Biochemist: Which surface does the antibody Fv cover on this RNA-binding S4 domain-containing protein from Alphaproteobacteria?

Target: MRIDRFLFFIRLVKSRTLAQGIVAEGRIRIDGRRAAKPSEEVREGSVIALPLRGEVRVIRVLTLPKRRGPPAEARAHYDEIPANVSQENGGD

Starting Fv: VH: EVQLLESGGGLVQPGGSLRLSCAASGFIVSDYIMSWVRQAPGKGLEWVSAIPPGTDDTYYADSVKGRFTISRDNSKNTLYLQMNSLRAEDTAVYYCAKYDNFRYYWGQGTLVTVSS VL: DIQMTQSPSSLSASVGDRVTITCRASQSITFYVNWYQQKPGKAPKLLIYAASFLQSGVPSRFSGSGSGTDFTLTISSLQPEDFATYYCQQTFKPLRVTFGQGTKVEIK

Predicted complex (target, then binder):
Amino acid sequence: MRIDRFLFFIRLVKSRTLAQGIVAEGRIRIDGRRAAKPSEEVREGSVIALPLRGEVRVIRVLTLPKRRGPPAEARAHYDEIPANVSQENGGD
Amino acid sequence: EVQLLESGGGLVQPGGSLRLSCAASGFIVSDYIMSWVRQAPGKGLEWVSAIPPGTDDTYYADSVKGRFTISRDNSKNTLYLQMNSLRAEDTAVYYCAKYDNFRYYWGQGTLVTVSS
Amino acid sequence: DIQMTQSPSSLSASVGDRVTITCRASQSITFYVNWYQQKPGKAPKLLIYAASFLQSGVPSRFSGSGSGTDFTLTISSLQPEDFATYYCQQTFKPLRVTFGQGTKVEIK
Repeated sequence: MRIDRFLFFIRLVKSRTLAQGIVAEGRIRIDGRRAAKPSEEVREGSVIALPLRGEVRVIRVLTLPKRRGPPAEARAHYDEIPANVSQENGGD
Repeated sequence: EVQLLESGGGLVQPGGSLRLSCAASGFIVSDYIMSWVRQAPGKGLEWVSAIPPGTDDTYYADSVKGRFTISRDNSKNTLYLQMNSLRAEDTAVYYCAKYDNFRYYWGQGTLVTVSS
Repeated sequence: DIQMTQSPSSLSASVGDRVTITCRASQSITFYVNWYQQKPGKAPKLLIYAASFLQSGVPSRFSGSGSGTDFTLTISSLQPEDFATYYCQQTFKPLRVTFGQGTKVEIK
């Protein structure tokens, strides 16, 4: 699933255009590697680091959404990794 | 408060069928990964089936694939396991589980006995 | 599927002993391991999640460690209520979780 669509479907960004812009800024990592294109693949188990509102958030993809569902459904597609765990285990 | 209550277990002959139910409260079943896990008497835990949030995609252990069907009814907030072509080795306590934030939340289980 | 190999299969220990149970994954699962306690006739009870986080209400004598493929559950001072069977579980593949075979802890 494309990273731009994924971020939109799980309600971390309000539009695919905003998702494409965040990827273009070069500040998104997928499995420790910088995402180069909005079309980069996200899979079940992918670890995504992204900057939102001045914070770096680290999430693990549990399942791939098929729609931009209600907030509770959207939230259930990923775990948010705590900062201390992500630093310990997400070190490239 | 998250609660999961399994029902529908009982005694059935080999080749028979049963449908298990898991009534959920405190959350919406379709919003979470829901799973069935079983435990044969005196044995370990064995994952059986899972259904992801917001979709009809279903996942099965090889030992049950083609015989068991996981489903849910959102109007009743209930998870189901349809078990067909039952075998003696399917005898187990069946648990319903919810995945949330690294964790499983478990029901209390329902016993299925497959015996002549 | 990700295989979880748990050892030992059983152990006997006295009240006050330090008990260590290990779990090895067939591939790296980073830190996506849970540990459960199960008593006869009861559902599994979560002790540790994400390899090392203590579940609320679980006594501090329980701890978890490890990352990658090798994980450990430790009971620092065994109590009479701790005799049970213990299971590890990987959640690296949350739509296809797997469990270790279990470790039965018996009091001498």

Structural biologist: It covers the strands bearing Arg60 and Asp79, loop residues Leu62, Thr63, Lys66, Ile81 and Pro82, and helical patches around Glu73 and Val85. All structures and outcomes here are computed, not measured. Numbering runs sequentially along each chain, without an antibody numbering scheme.

Biochemist: How does heavy-chain p.Ile33Asp, in CDR-H1, alter the interaction?

Structural biologist: The predicted interaction is greatly diminished. Ile33 packs against the target's Thr63, whereas the mutant has no reliably placed complex. A charge is probably hard to accommodate at this hydrophobic contact.

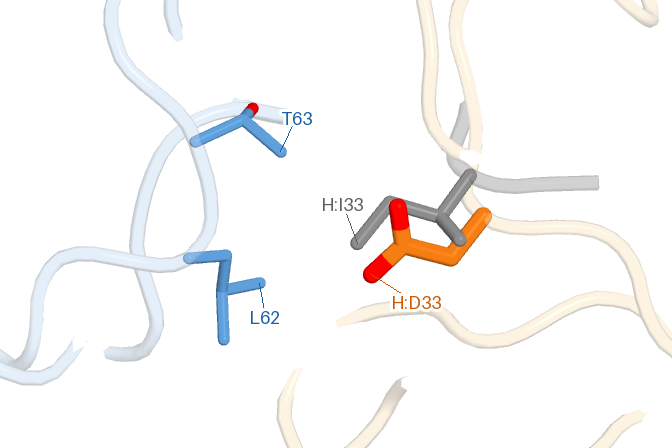
Heavy-chain p.Ile33Asp near target Leu62 and Thr63, with the old side chain gray, the new one orange and target residues blue. In every panel, a dashed line is a polar contact in that particular model; the discussion ignores those that don't recur across predictions.

Biochemist: Which binds more strongly, light-chain p.Thr91Ala in CDR-L3 or the baseline?

Structural biologist: Neither; the predictions look equivalent. Both residues hydrogen-bond to the target's Arg60 through the backbone, so the threonine side chain seems dispensable. The baseline keeps Thr91.

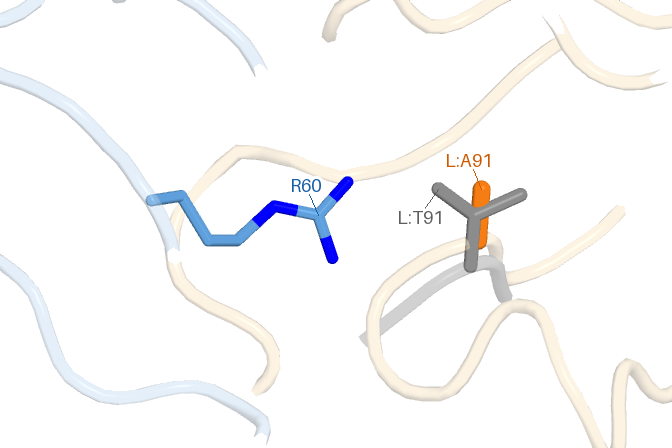
Light-chain p.Thr91Ala beside target Arg60.

Biochemist: Does heavy-chain p.Asn101Gln, in CDR-H3, impair binding?

Structural biologist: No, it improves predicted binding and joins the baseline. Asn101 makes a backbone hydrogen bond to the target's Asp79. Gln101 rests against Asp79 and bonds to the backbone of target Tyr78 and Glu80, plausibly because the extra methylene extends its amide's reach. Light-chain Phe92 also gains packing on Arg60.

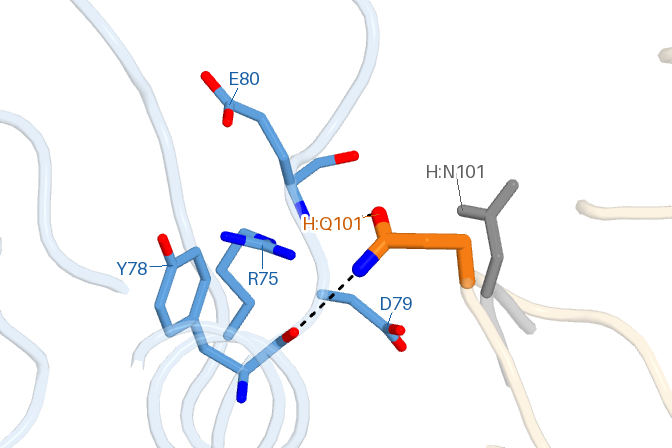
Heavy-chain p.Asn101Gln with target Arg75, Tyr78, Asp79 and Glu80.

Biochemist: Does light-chain p.Thr30Tyr/p.Leu95Trp compromise recognition?

Structural biologist: Yes, recognition is predicted to suffer, so the baseline stands. In CDR-L1, Thr30 has no persistent contact and tyrosine only grazes the target's Val47. In CDR-L3, tryptophan trades leucine's contact with target Thr63 for Leu62, while heavy-chain Gln101 stops packing on Asp79. The indole may be too bulky, but the edits cannot be separated.

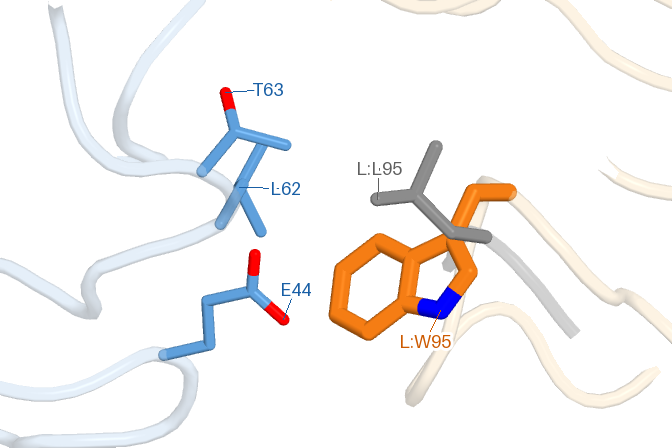
Light-chain p.Leu95Trp near target Glu44, Leu62 and Thr63.

Biochemist: What does light-chain p.Phe53Ile, in CDR-L2, do to the interaction?

Structural biologist: It leaves the modelled strength essentially unaltered and is not kept. Phenylalanine covers the target's Pro82, Asn84 and Val85; isoleucine retains only Val85, while light-chain Phe31 picks up target Asn89. A smaller hydrophobe apparently suffices.

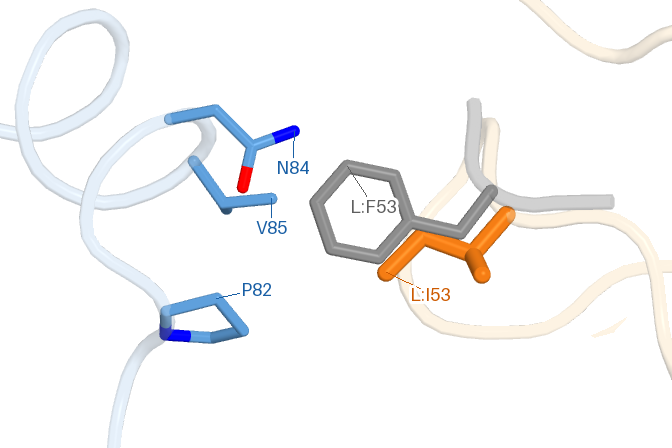
Light-chain p.Phe53Ile with target Pro82, Asn84 and Val85.

Biochemist: How does heavy-chain p.Pro53Thr with light-chain p.Thr30Arg rank against the baseline?

Structural biologist: The baseline is expected to bind more strongly and stays. Pro53, in CDR-H2, lies against the target's Ala76 and His77; threonine keeps only His77. The new arginine merely brushes target Val47. Heavy-chain Tyr99 gains a hydrogen bond to Arg60, but several contacts disappear, including heavy-chain Asp57's salt bridge to Lys66. Proline may hold its loop in shape, though either edit could be responsible.

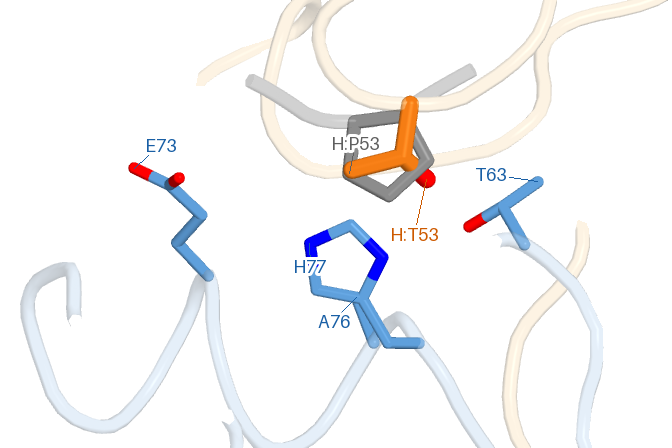
Heavy-chain p.Pro53Thr near target Thr63, Glu73, Ala76 and His77.

Biochemist: Does heavy-chain p.Ile33Ser/p.Pro53Arg impair binding?

Structural biologist: Yes, predicted binding is severely impaired, and both edits are dropped. The original residues pack on the target's Thr63, Ala76 and His77; the mutant yields no dependable binding geometry. Serine removes hydrophobic bulk and arginine adds a long, charged chain, and either might disrupt the fit.

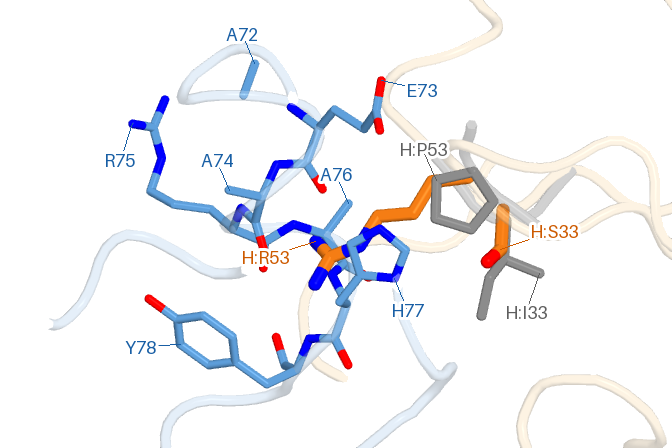
Heavy-chain p.Ile33Ser/p.Pro53Arg laid onto the earlier design's pose, beside target residues Ala72 through Tyr78.

Biochemist: Is recognition compromised by heavy-chain p.Asp31Tyr, in CDR-H1?

Structural biologist: No, predicted recognition improves, and this becomes the baseline. Both residues sit against the target's Ala72 and Glu73, but aspartate puts a negative charge close to that glutamate. Tyrosine removes it and offers a broad ring, and either may help. The gain comes despite lost contacts, including heavy-chain Asp57's salt bridge to Lys66.

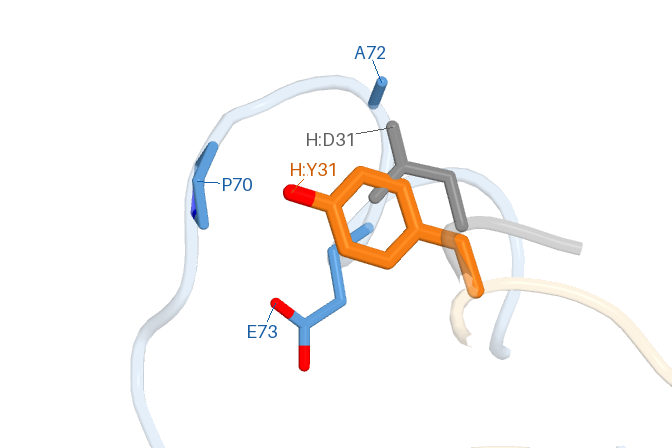
Heavy-chain p.Asp31Tyr with target Pro70, Ala72 and Glu73.

Biochemist: How does heavy-chain p.Tyr31Glu/p.Tyr32Val, in that same loop, change the interaction?

Structural biologist: The computed strength is about the same, so both tyrosines stay. Glu31 still packs on the target's Ala72 and Glu73, while Val32 nearly loses Tyr32's contact with Ala76. Heavy-chain Pro53 shifts from target Thr63 to Ala76, and the Lys66 salt bridge returns. Since an acid is tolerated here, charge alone is unlikely to explain tyrosine's advantage over aspartate; reach may matter too.

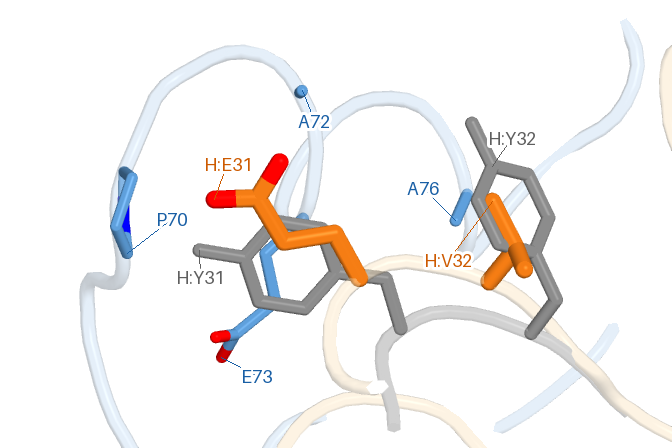
Heavy-chain p.Tyr31Glu/p.Tyr32Val near target Pro70, Ala72, Glu73 and Ala76.

Biochemist: On the present baseline, is light-chain p.Phe53Ile stronger or weaker?

Structural biologist: Neither; they look equivalent in the models, and phenylalanine remains. Here it contacts the target's Asn84 and Val85, whereas isoleucine contacts Pro82 and Val85. Target Arg60 gains hydrogen bonds but loses packing from light-chain Phe92. Again, the ring seems optional.

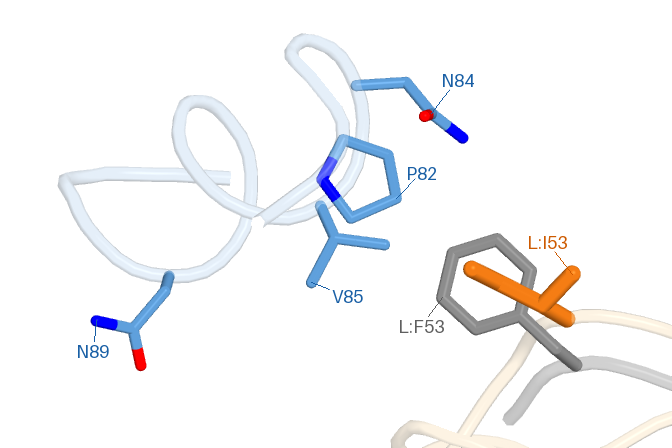
Light-chain p.Phe53Ile with target Pro82, Asn84, Val85 and Asn89.

Biochemist: Does heavy-chain p.Thr55Asp, in CDR-H2, impair binding?

Structural biologist: No, predicted binding is left intact, with no gain to carry forward. Threonine only skims the target's Lys66, and aspartate makes no lasting contact. A nearby opposite charge does not guarantee a salt bridge.

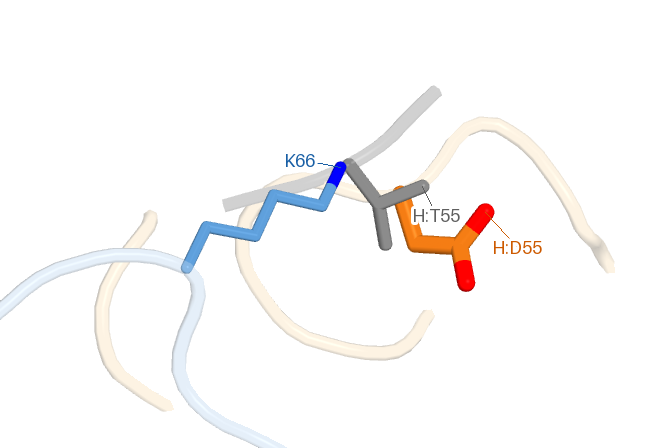
Heavy-chain p.Thr55Asp near target Lys66.

Biochemist: Does heavy-chain p.Tyr31Leu/p.Phe102Leu compromise recognition?

Structural biologist: Yes, modelled recognition is compromised, and the baseline holds. Leu31 preserves contact with the target's Ala72 and Glu73. In CDR-H3, Phe102 spans target Asp79 through Pro82; leucine adds a backbone hydrogen bond to Asp79 but lets go of Glu80 and Ile81. Elsewhere, Arg60 gains hydrogen bonds while heavy-chain Tyr32 and Ile33 lose their packing. Reduced aromatic surface at either position could be the cause.

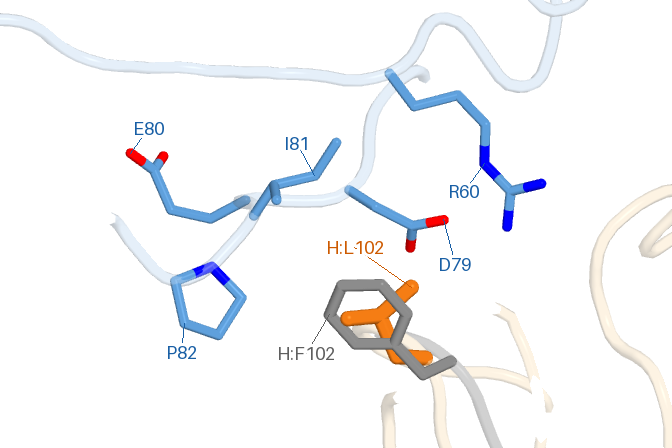
Heavy-chain p.Phe102Leu with target Arg60, Asp79, Glu80, Ile81 and Pro82.

Biochemist: What effect does light-chain p.Phe53Tyr/p.Phe92Tyr have on the interaction?

Structural biologist: It is predicted to leave it about the same, so neither edit is adopted. Tyr53 keeps the target's Val85, adds Pro82 and turns packing on Asn84 into a hydrogen bond. Tyr92, in CDR-L3, preserves phenylalanine's backbone bond and packing with Arg60. The new hydrogen bond may only repay the cost of displacing water.

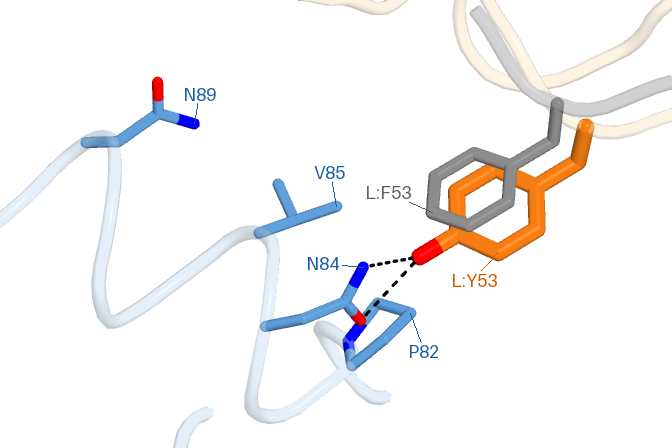
Light-chain p.Phe53Tyr with target Pro82, Asn84, Val85 and Asn89.

Biochemist: Which is stronger, the baseline or heavy-chain p.Pro52Gly with light-chain p.Tyr32Met?

Structural biologist: The baseline, by prediction, so it stays. Glycine gives up proline's faint contact from CDR-H2 to the target's Thr63, and heavy-chain Ile33 loses Thr63 too. In CDR-L1, methionine packs on target Arg60 as tyrosine does. A looser loop or the missing ring could explain the decline.

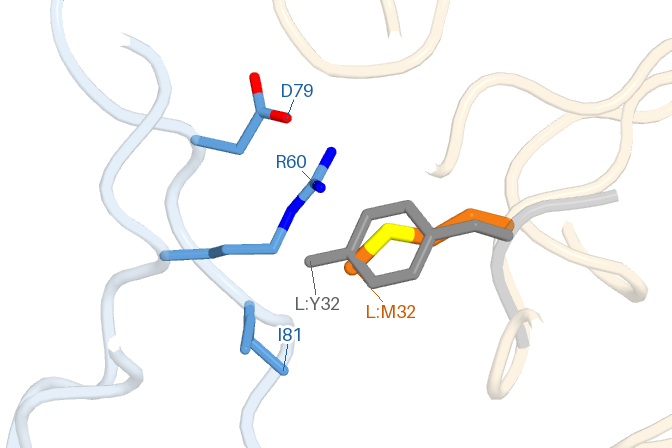
Light-chain p.Tyr32Met near target Arg60, Asp79 and Ile81.

Biochemist: Does heavy-chain p.Thr55Ser/p.Tyr99Arg impair binding?

Structural biologist: No, it greatly improves predicted binding, and both edits enter the baseline. In CDR-H3, Arg99 keeps tyrosine's packing on the target's Leu62 and replaces its hydrogen bond to Asp79 with a salt bridge. Ser55 settles against target Lys66, which threonine hardly reaches. Heavy-chain Tyr31, Pro52 and Pro53 gain packing, while Gln101 loses its bonds to the target backbone. The charge pair is an attractive explanation, but neither edit is tested alone.

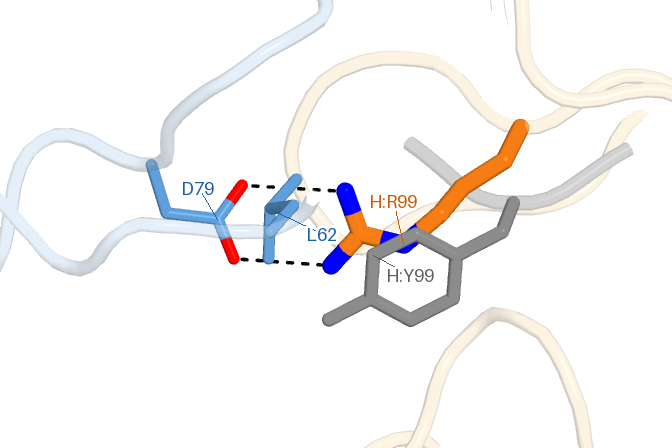
Heavy-chain p.Tyr99Arg with target Leu62 and Asp79.

Biochemist: Does heavy-chain p.Asp57Tyr, in CDR-H2, compromise recognition?

Structural biologist: Yes, recognition is expected to weaken, so aspartate stays. It forms a salt bridge with the target's Lys66, while tyrosine finds no stable partner, and heavy-chain Pro53 loses target Ala76. The missing charge pair probably contributes, although an earlier mutant improves even as that bridge disappears.

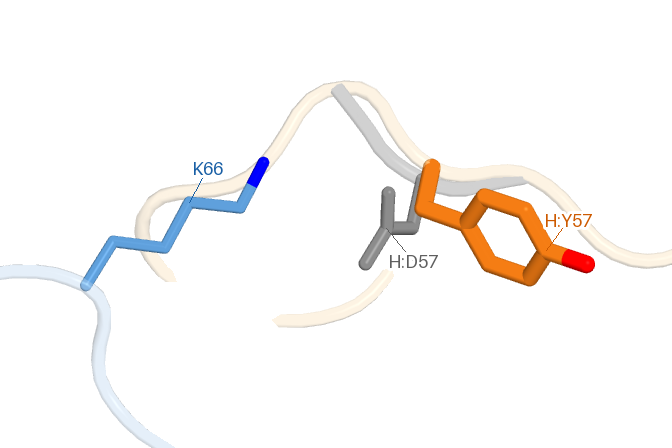
Heavy-chain p.Asp57Tyr near target Lys66.

Biochemist: Which design comes out best overall?

Structural biologist: The one carrying heavy-chain p.Asp31Tyr/p.Thr55Ser/p.Tyr99Arg/p.Asn101Gln, with the light chain unchanged. It is predicted to bind far better than the start, with a confidently modelled interface.

Final Fv: VH: EVQLLESGGGLVQPGGSLRLSCAASGFIVSYYIMSWVRQAPGKGLEWVSAIPPGSDDTYYADSVKGRFTISRDNSKNTLYLQMNSLRAEDTAVYYCAKRDQFRYYWGQGTLVTVSS VL: DIQMTQSPSSLSASVGDRVTITCRASQSITFYVNWYQQKPGKAPKLLIYAASFLQSGVPSRFSGSGSGTDFTLTISSLQPEDFATYYCQQTFKPLRVTFGQGTKVEIK

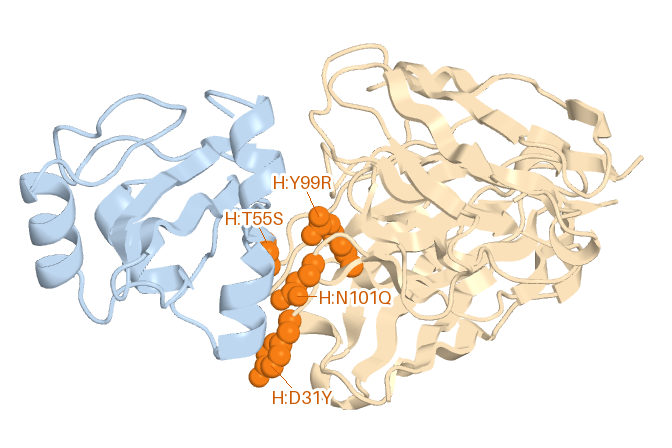
The whole final complex, with the target pale blue, the binder pale orange and side chains that differ from the start as orange spheres.

Biochemist: So what does this target want from a binder?

Structural biologist: The predictions favor complementary charges amid close packing. Heavy-chain Arg99 pairs with the target's Asp79, and heavy-chain Asp57 with its Lys66, with the small Ser55 alongside. Heavy-chain Ile33, Pro52 and Pro53, together with light-chain Pro94 and Leu95, supply nonpolar surface against target Leu62, Thr63, Ala76 and His77.

They also favor tyrosine over aspartate at heavy-chain 31, facing target Ala72 and Glu73, and glutamine over asparagine at heavy-chain 101, though that glutamine ends up packing on target Arg75. Aromatics remain at heavy-chain 102, against Asp79, and at light-chain 32 and 92, against Arg60. Light-chain 53 accepts isoleucine or tyrosine, and light-chain 91 accepts alanine.

The clearest things to avoid are aspartate at heavy-chain 33 and trading the acid at heavy-chain 57 for tyrosine. Replacing the CDR-H2 prolines, shrinking heavy-chain Phe102 or enlarging light-chain Leu95 also looks unfavorable, though that evidence comes only from paired edits.